The target is the phage XkdN-like tail assembly chaperone protein (TAC) from Bacillota.

Target sequence: MKMDTKQTKETPKKVTLKELIARKHEIEDQKNAKKDLYIKSLDGVITVEKPSRELCIDAMDMGAADGDKYLVYSCVIEPNLKDTELQKAYGCAEPMDIVEKIFESGEITQIAKACVFLAGYGDSVKMVDDIKN

Starting minibinder sequence: ERFDFKYLDFKLVLRFYLRGRASIEDIEEYLEMKQDWIEISIEEIEEVDPDDEELLAELRENLRELIRRYRENRRIFERLRREERRRQ

Here is the predicted structure of the unmutated complex.
Amino acid sequence: MKMDTKQTKETPKKVTLKELIARKHEIEDQKNAKKDLYIKSLDGVITVEKPSRELCIDAMDMGAADGDKYLVYSCVIEPNLKDTELQKAYGCAEPMDIVEKIFESGEITQIAKACVFLAGYGDSVKMVDDIKN
Amino acid sequence: ERFDFKYLDFKLVLRFYLRGRASIEDIEEYLEMKQDWIEISIEEIEEVDPDDEELLAELRENLRELIRRYRENRRIFERLRREERRRQ
Repeated sequence: MKMDTKQTKETPKKVTLKELIARKHEIEDQKNAKKDLYIKSLDGVITVEKPSRELCIDAMDMGAADGDKYLVYSCVIEPNLKDTELQKAYGCAEPMDIVEKIFESGEITQIAKACVFLAGYGDSVKMVDDIKN
Repeated sequence: ERFDFKYLDFKLVLRFYLRGRASIEDIEEYLEMKQDWIEISIEEIEEVDPDDEELLAELRENLRELIRRYRENRRIFERLRREERRRQ
């Protein structure tokens, strides 16, 4: 009864078990999120997919440079960076060399950051007491 | 096959092997793919216009690096395979 007040629009509501069951399909679809990223040096758009938790953990364990390269290589789905003709055209000695051949160093960092933010790394969880209106 | 190891760098395939997430057979399959890539690169050089000296020099240098890396990675693999057999 108390929740019938007009104040409910201004405070976050508790997530219920009933809501989670009802939203199962929606929540599962969110796990397959994709994003388009504009890349200045290419004057074009690439598409990334959400990395799995395991991919993120592996990337963090590799260190910054190797981890960022692995994230970009794994998460970019358009264009297909795994195409062997593309890799040959750029003289890649190892498959993931393609990332450094195509993207600027700063872009690699920013693409990798975008991928992990898509997976919820960053400002995705806040204590209720810290939420600003 | 959560990872398509054929499309990763050798150091990553090796890393996953040492952590029990890839098998010795995964490393072998990776090396077979790299051997195929070397064979294709040799065929490509044979088809280049012999007068295009700059392209030939670039392709030959790339091939030389592919072969050098393959040989080193092969030696690592053979050592690992011997060690696995000894433990069995």

All structures and outcomes here are computed predictions, plausible but never checked by experiment.

## Candidate 1

What does F to L at position 16, in the binder's second helix, do? Predicted binding is weaker than for the starting design, which is kept. Neither version can be placed reliably on the target, so no contact explains the cost of losing the ring.

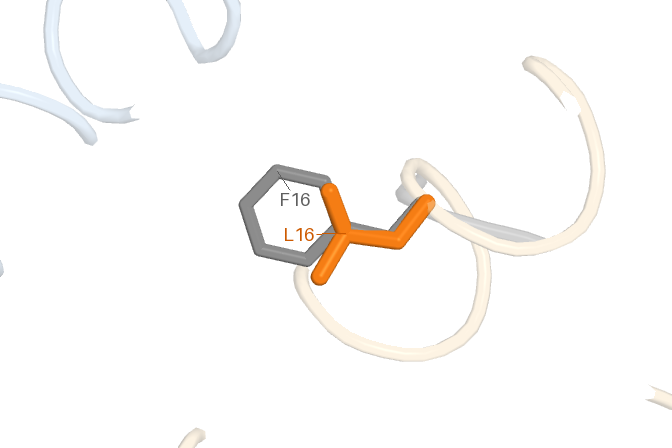
F to L at position 16, old binder overlaid on the new pose, with the old side chain gray, the new one orange and no target residue (blue elsewhere) close enough to draw. These views use one predicted model apiece and draw its polar contacts as dashes; a bond that most other predictions lack is treated as absent in the text.

## Candidate 2

Does R to M at position 2, in the first helix, make a difference? The mutation is predicted to be neutral. The binding geometry is uncertain with or without the positive charge, and the starting design stays.

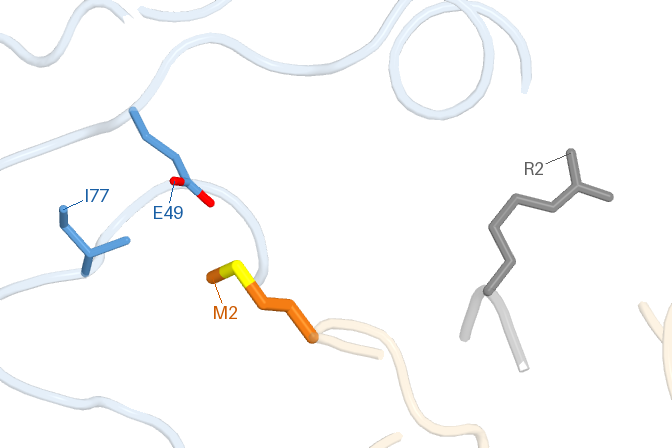
R to M at position 2, old binder overlaid on the new pose, with target E49 and I77.

## Candidate 3

How does K to R at position 34, in the third helix, fare? It is expected to enhance affinity greatly. The binder now has a well-defined placement, with R34 hydrogen bonding to the backbone of target A93 and resting against target P95. Both side chains are positive, so the gain probably comes from arginine's broad, flat tip and additional hydrogen bond donors. This becomes the best design so far.

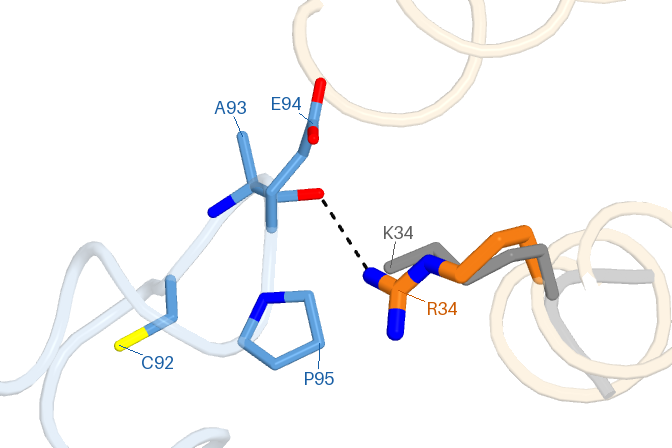
K to R at position 34, with target C92, A93, E94 and P95.

## Candidate 4

What follows from R to F at position 21, in a binder loop? Predicted binding is much weaker. R21 forms salt bridges with target E54 and D58, whereas phenylalanine finds no lasting partner. Binder R2 and R19 pick up bridges to target D58, apparently without making up the loss, so R21 stays.

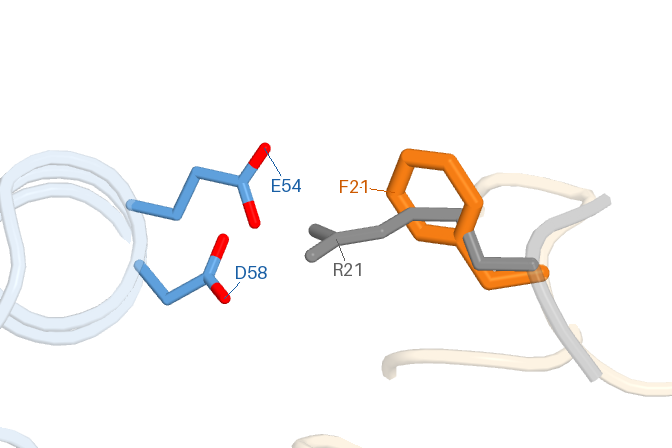
R to F at position 21, with target E54 and D58.

## Candidate 5

And L to W at position 8, in the loop after the first helix? This is predicted to be deleterious. L8 nestles against target Y73 and M96, but tryptophan only grazes target Y70 and P95. Binder F10 also loses its backbone hydrogen bond to target E94, and binder F16 leaves target D58. The bulky ring seems to fit poorly, and leucine is retained.

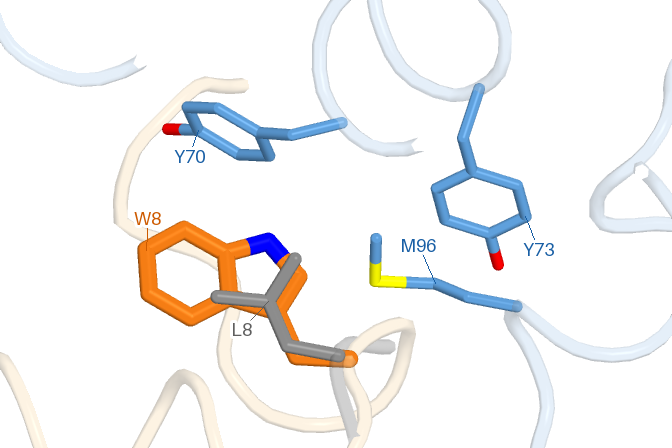
L to W at position 8, with target Y70, Y73 and M96.

## Candidate 6

What happens with E to K at position 44, in the third helix? The charge reversal is expected to reduce affinity and is dropped. E44 lies against target K88 and forms a salt bridge with it. Lysine cannot pair with another positive group and holds no consistent contact.

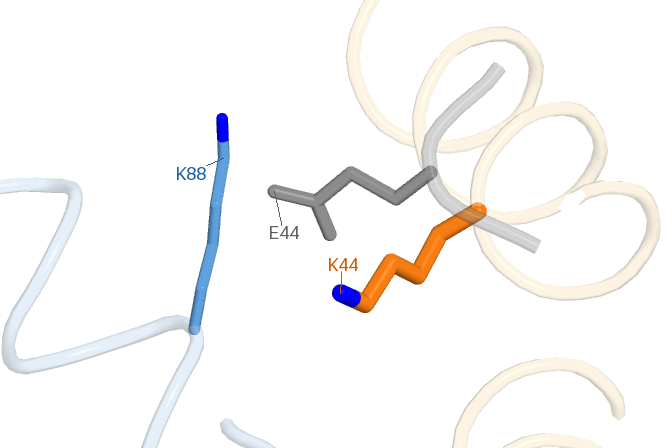
E to K at position 44, with target K88.

## Candidate 7

How does the design respond to R to I at position 15, in the second helix? The mutation is predicted to weaken binding. R15 engages target D61 through a salt bridge and a hydrogen bond to its backbone, and leans on target M62. Isoleucine, short and nonpolar, merely brushes that methionine. Binder R19 gains a bridge to target D58, but binder F10 loses its bond to target E94. R15 remains.

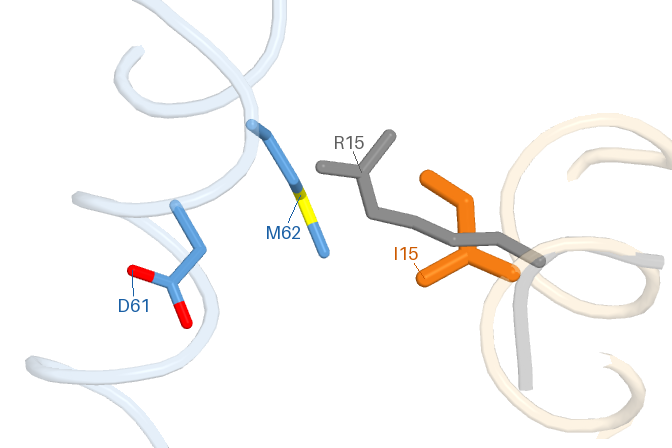
R to I at position 15, with target D61 and M62.

## Candidate 8

What is the effect of F to N at position 10, early in the second helix? It is predicted to be highly damaging and is set aside. The backbone of F10 hydrogen bonds to target E94, while the variant has no reliable placement. Asparagine offers the same backbone atoms, so the ring may matter indirectly, perhaps by steadying the helix.

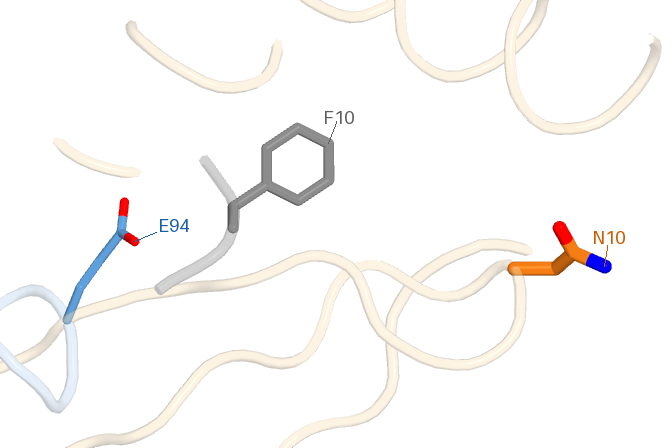
F to N at position 10, overlaid on the earlier design's pose, with target E94.

## Candidate 9

Where does D to A at position 9, in the loop before the second helix, lead? Predicted binding is far weaker, so aspartate stays. Although D9 sits near the like charges of target E94 and D97, it fits against target E94 and M96 and hydrogen bonds to the latter's backbone. Alanine hardly reaches either.

Binder L8 gains contacts with target Y70 and M96, but binder Y7, R34 and R69 lose contacts with target Y73, P95 and E94, respectively. The aspartate's hydrogen bond and fit probably outweigh any repulsion.

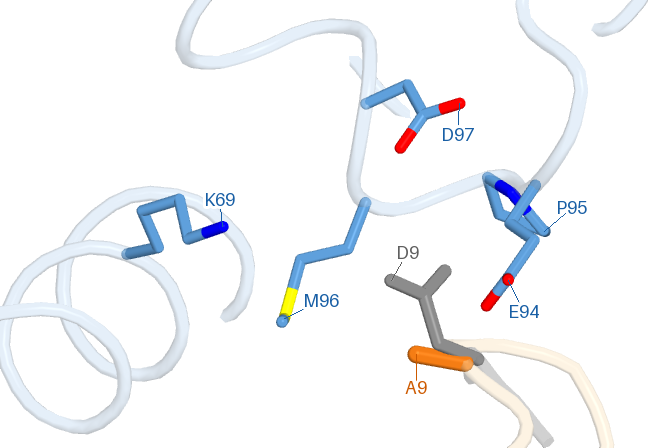
D to A at position 9, with target K69, E94, P95, M96 and D97.

## Candidate 10

What about R to Y at position 2, in the first helix? Predicted binding is essentially unchanged. Arginine has no persistent partner here, while tyrosine settles against target E54. An added contact need not bring a benefit, and the mutation is not carried forward.

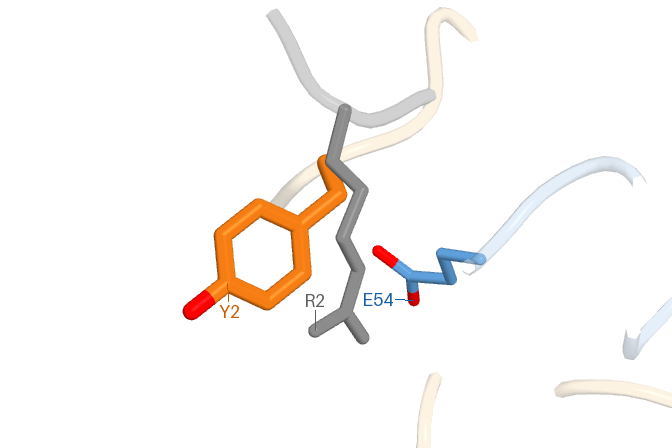
R to Y at position 2, with target E54.

## Candidate 11

How does F to R at position 16 compare with the best design so far? It is predicted to be deleterious. The ring's packing against target D58 gives way to a salt bridge with target E54. Meanwhile, binder R21 loses its bridge to target D58 and binder R19 gains one. Even on this acidic surface, aromatic packing appears more useful than another positive charge, and F16 is kept.

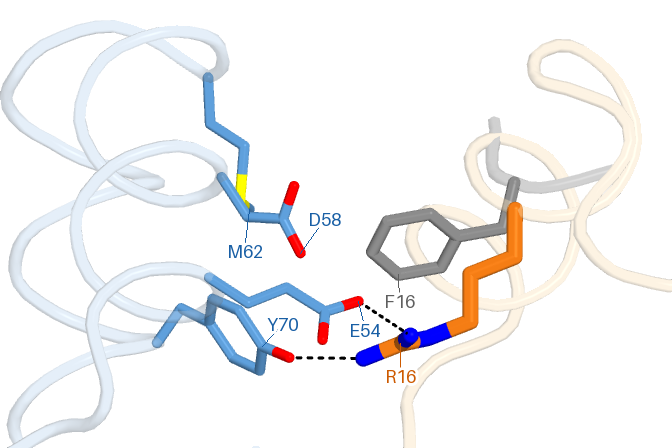
F to R at position 16, with target E54, D58, M62 and Y70.

## Candidate 12

What comes of pairing F to Y at position 10 with E to D at position 58, in the binder's fourth helix? Together they are expected to reduce affinity sharply, and neither is kept. Y10 preserves the backbone hydrogen bond to target E94, and binder position 58 has no stable target contact in either form. The contacts do not explain the loss, and neither mutation can be singled out.

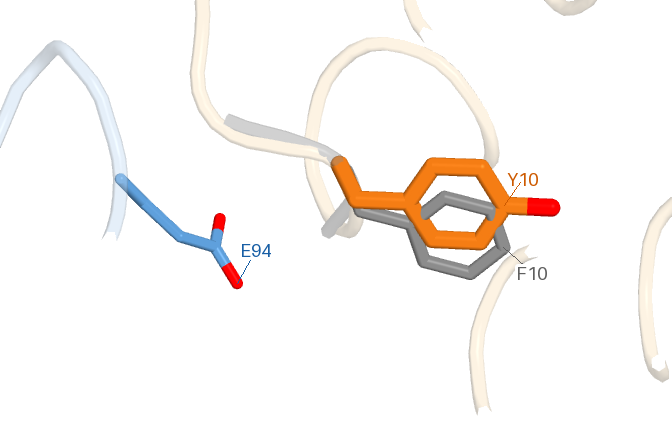
F to Y at position 10, with target E94.

## Candidate 13

What does E to L at position 44 bring? Predicted binding is much weaker, so glutamate remains. Leucine cannot form the salt bridge with target K88, and the binder's whole placement becomes uncertain. Both replacements point to a preference for an acid here, though the contacts do not show why leucine costs more than lysine.

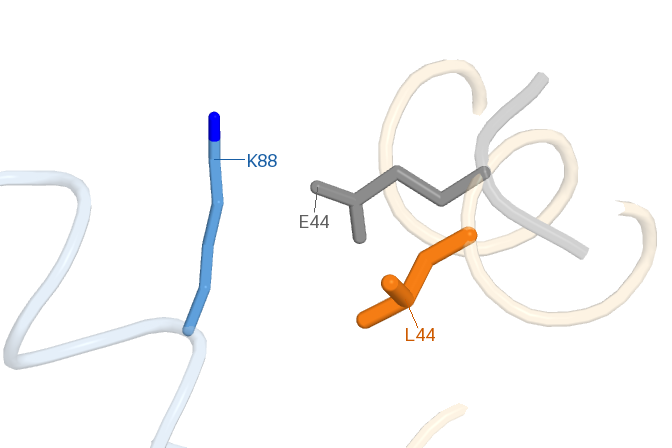
E to L at position 44, with target K88.

## Candidate 14

How do D to M at position 9 and R to F at position 34 act together? The pair is predicted to be severely damaging and is discarded. D9 and R34 hydrogen bond to the target backbone at M96 and A93, respectively, and the variant has no dependable binding geometry. Nonpolar side chains cannot supply those bonds, a plausible cause, although each mutation's share is unknown.

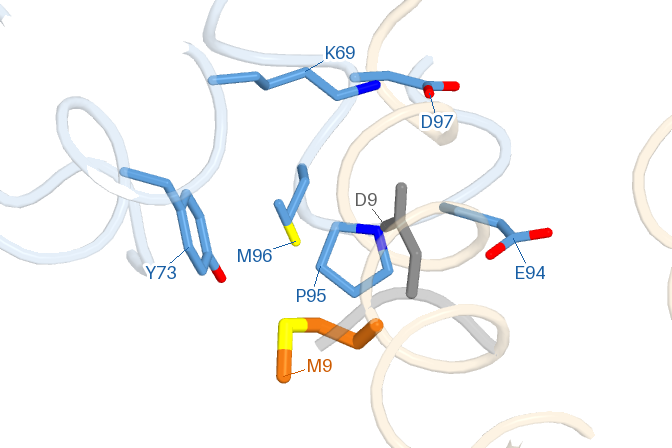
D to M at position 9, overlaid on the earlier design's pose, with target K69, Y73 and E94 through D97.

## Candidate 15

What results from W to F at position 37, in the third helix, with L to A at position 55, in the fourth? The combination is predicted to strengthen binding. The smaller ring covers the same target residues, T84, Q87 and K88, while position 55 has no lasting target contact before or after.

Binder L8, F16 and I40 gain packing against target Y70, M62 and K88, respectively, and binder R69 stops packing against target E94. The binder may seat more snugly, but neither mutation can take sole credit. Both enter the best design so far.

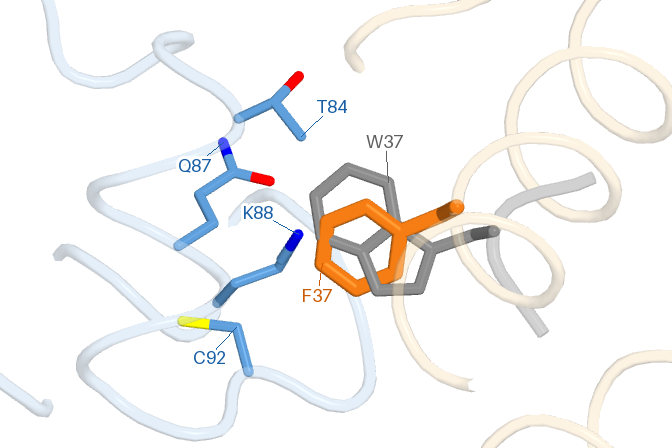
W to F at position 37, with target T84, Q87, K88 and C92.

## Candidate 16

Does F to G at position 3, in the first helix, change anything? It is predicted to be beneficial and is carried forward. Neither residue holds a contact with the target, so the effect is presumably indirect, perhaps through a more flexible chain end. Binder F16 now reaches target Y70, while binder R2 gives up packing and a salt bridge with target E54, and binder I40 leaves target K88.

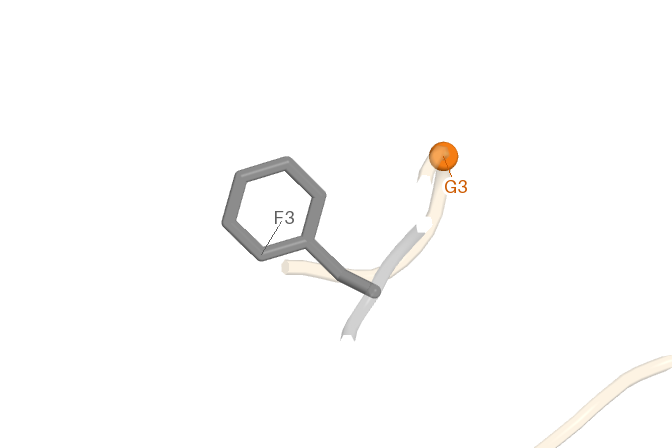
F to G at position 3, old binder overlaid on the new pose, with no target residue near enough to draw.

## Candidate 17

What if D to E at position 9 is combined with F to S at position 16? Affinity is expected to fall steeply, and both are rejected. Beforehand, D9 bonds to the backbone of target M96 and F16 spans target D58, M62 and Y70. Afterward, the binder cannot be placed with confidence. A longer acid may misalign the bond, and serine offers little packing surface, but the two effects cannot be separated.

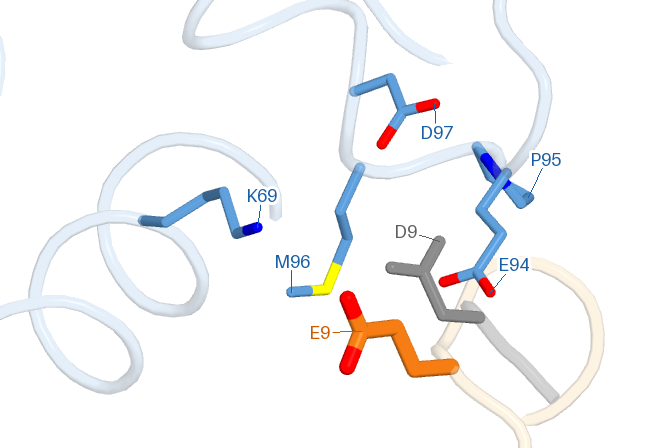
D to E at position 9, with target K69, E94, P95, M96 and D97.

## Candidate 18

How does S to L at position 41, in the third helix, turn out? It is predicted to be tolerated, with no clear gain. Both side chains rest against target K88, and binder F16 loses its contact with target Y70. The extra nonpolar bulk seems to add little, so serine stays.

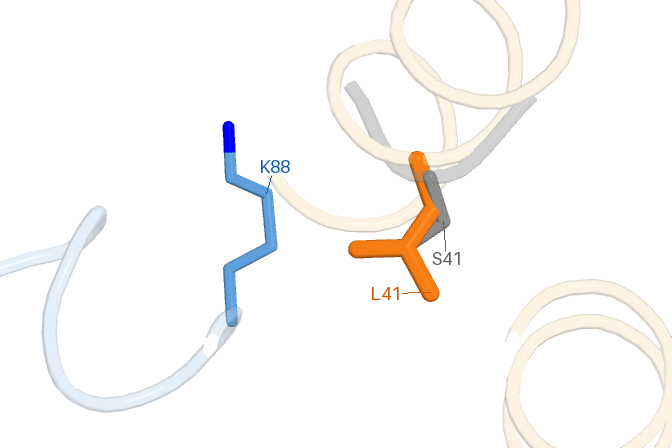
S to L at position 41, with target K88.

## What the predictions favor

The best design overall is candidate 16, whose predicted binding is far stronger than the starting design's. It carries F to G at position 3, K to R at position 34, W to F at position 37 and L to A at position 55.

Final sequence: ERGDFKYLDFKLVLRFYLRGRASIEDIEEYLEMRQDFIEISIEEIEEVDPDDEEALAELRENLRELIRRYRENRRIFERLRREERRRQ

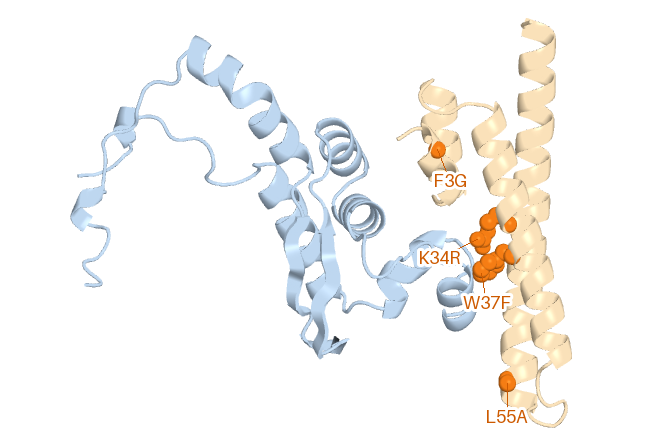
The final complex, with the target pale blue, the binder pale orange and side chains that differ from the start as orange spheres.

Along target A93 to M96, the predictions favor well-placed hydrogen bonds. Arginine at binder position 34 and aspartate at 9 bond to the target's backbone, while binder Y30 and the backbone of F10 bond to target E94, which also pairs with binder R69. Phenylalanine is the safest choice seen at position 10.

Around target M62, Y70, Y73 and M96, they favor nonpolar side chains of fitting size: leucine at binder position 8 and phenylalanine at 16, alongside the untested L12. A ring at binder position 37 covers target T84, Q87 and K88. Complementary charges complete the interface, with arginines at binder positions 15 and 21 facing target D61, E54 and D58, and glutamate at 44 facing target K88.

The predictions argue against removing those charge pairs, putting tryptophan at binder position 8, giving up the rings at 10 or 16, or stripping out D9 merely because other acids lie nearby. The replacements tried at binder positions 2 and 41 make little predicted difference.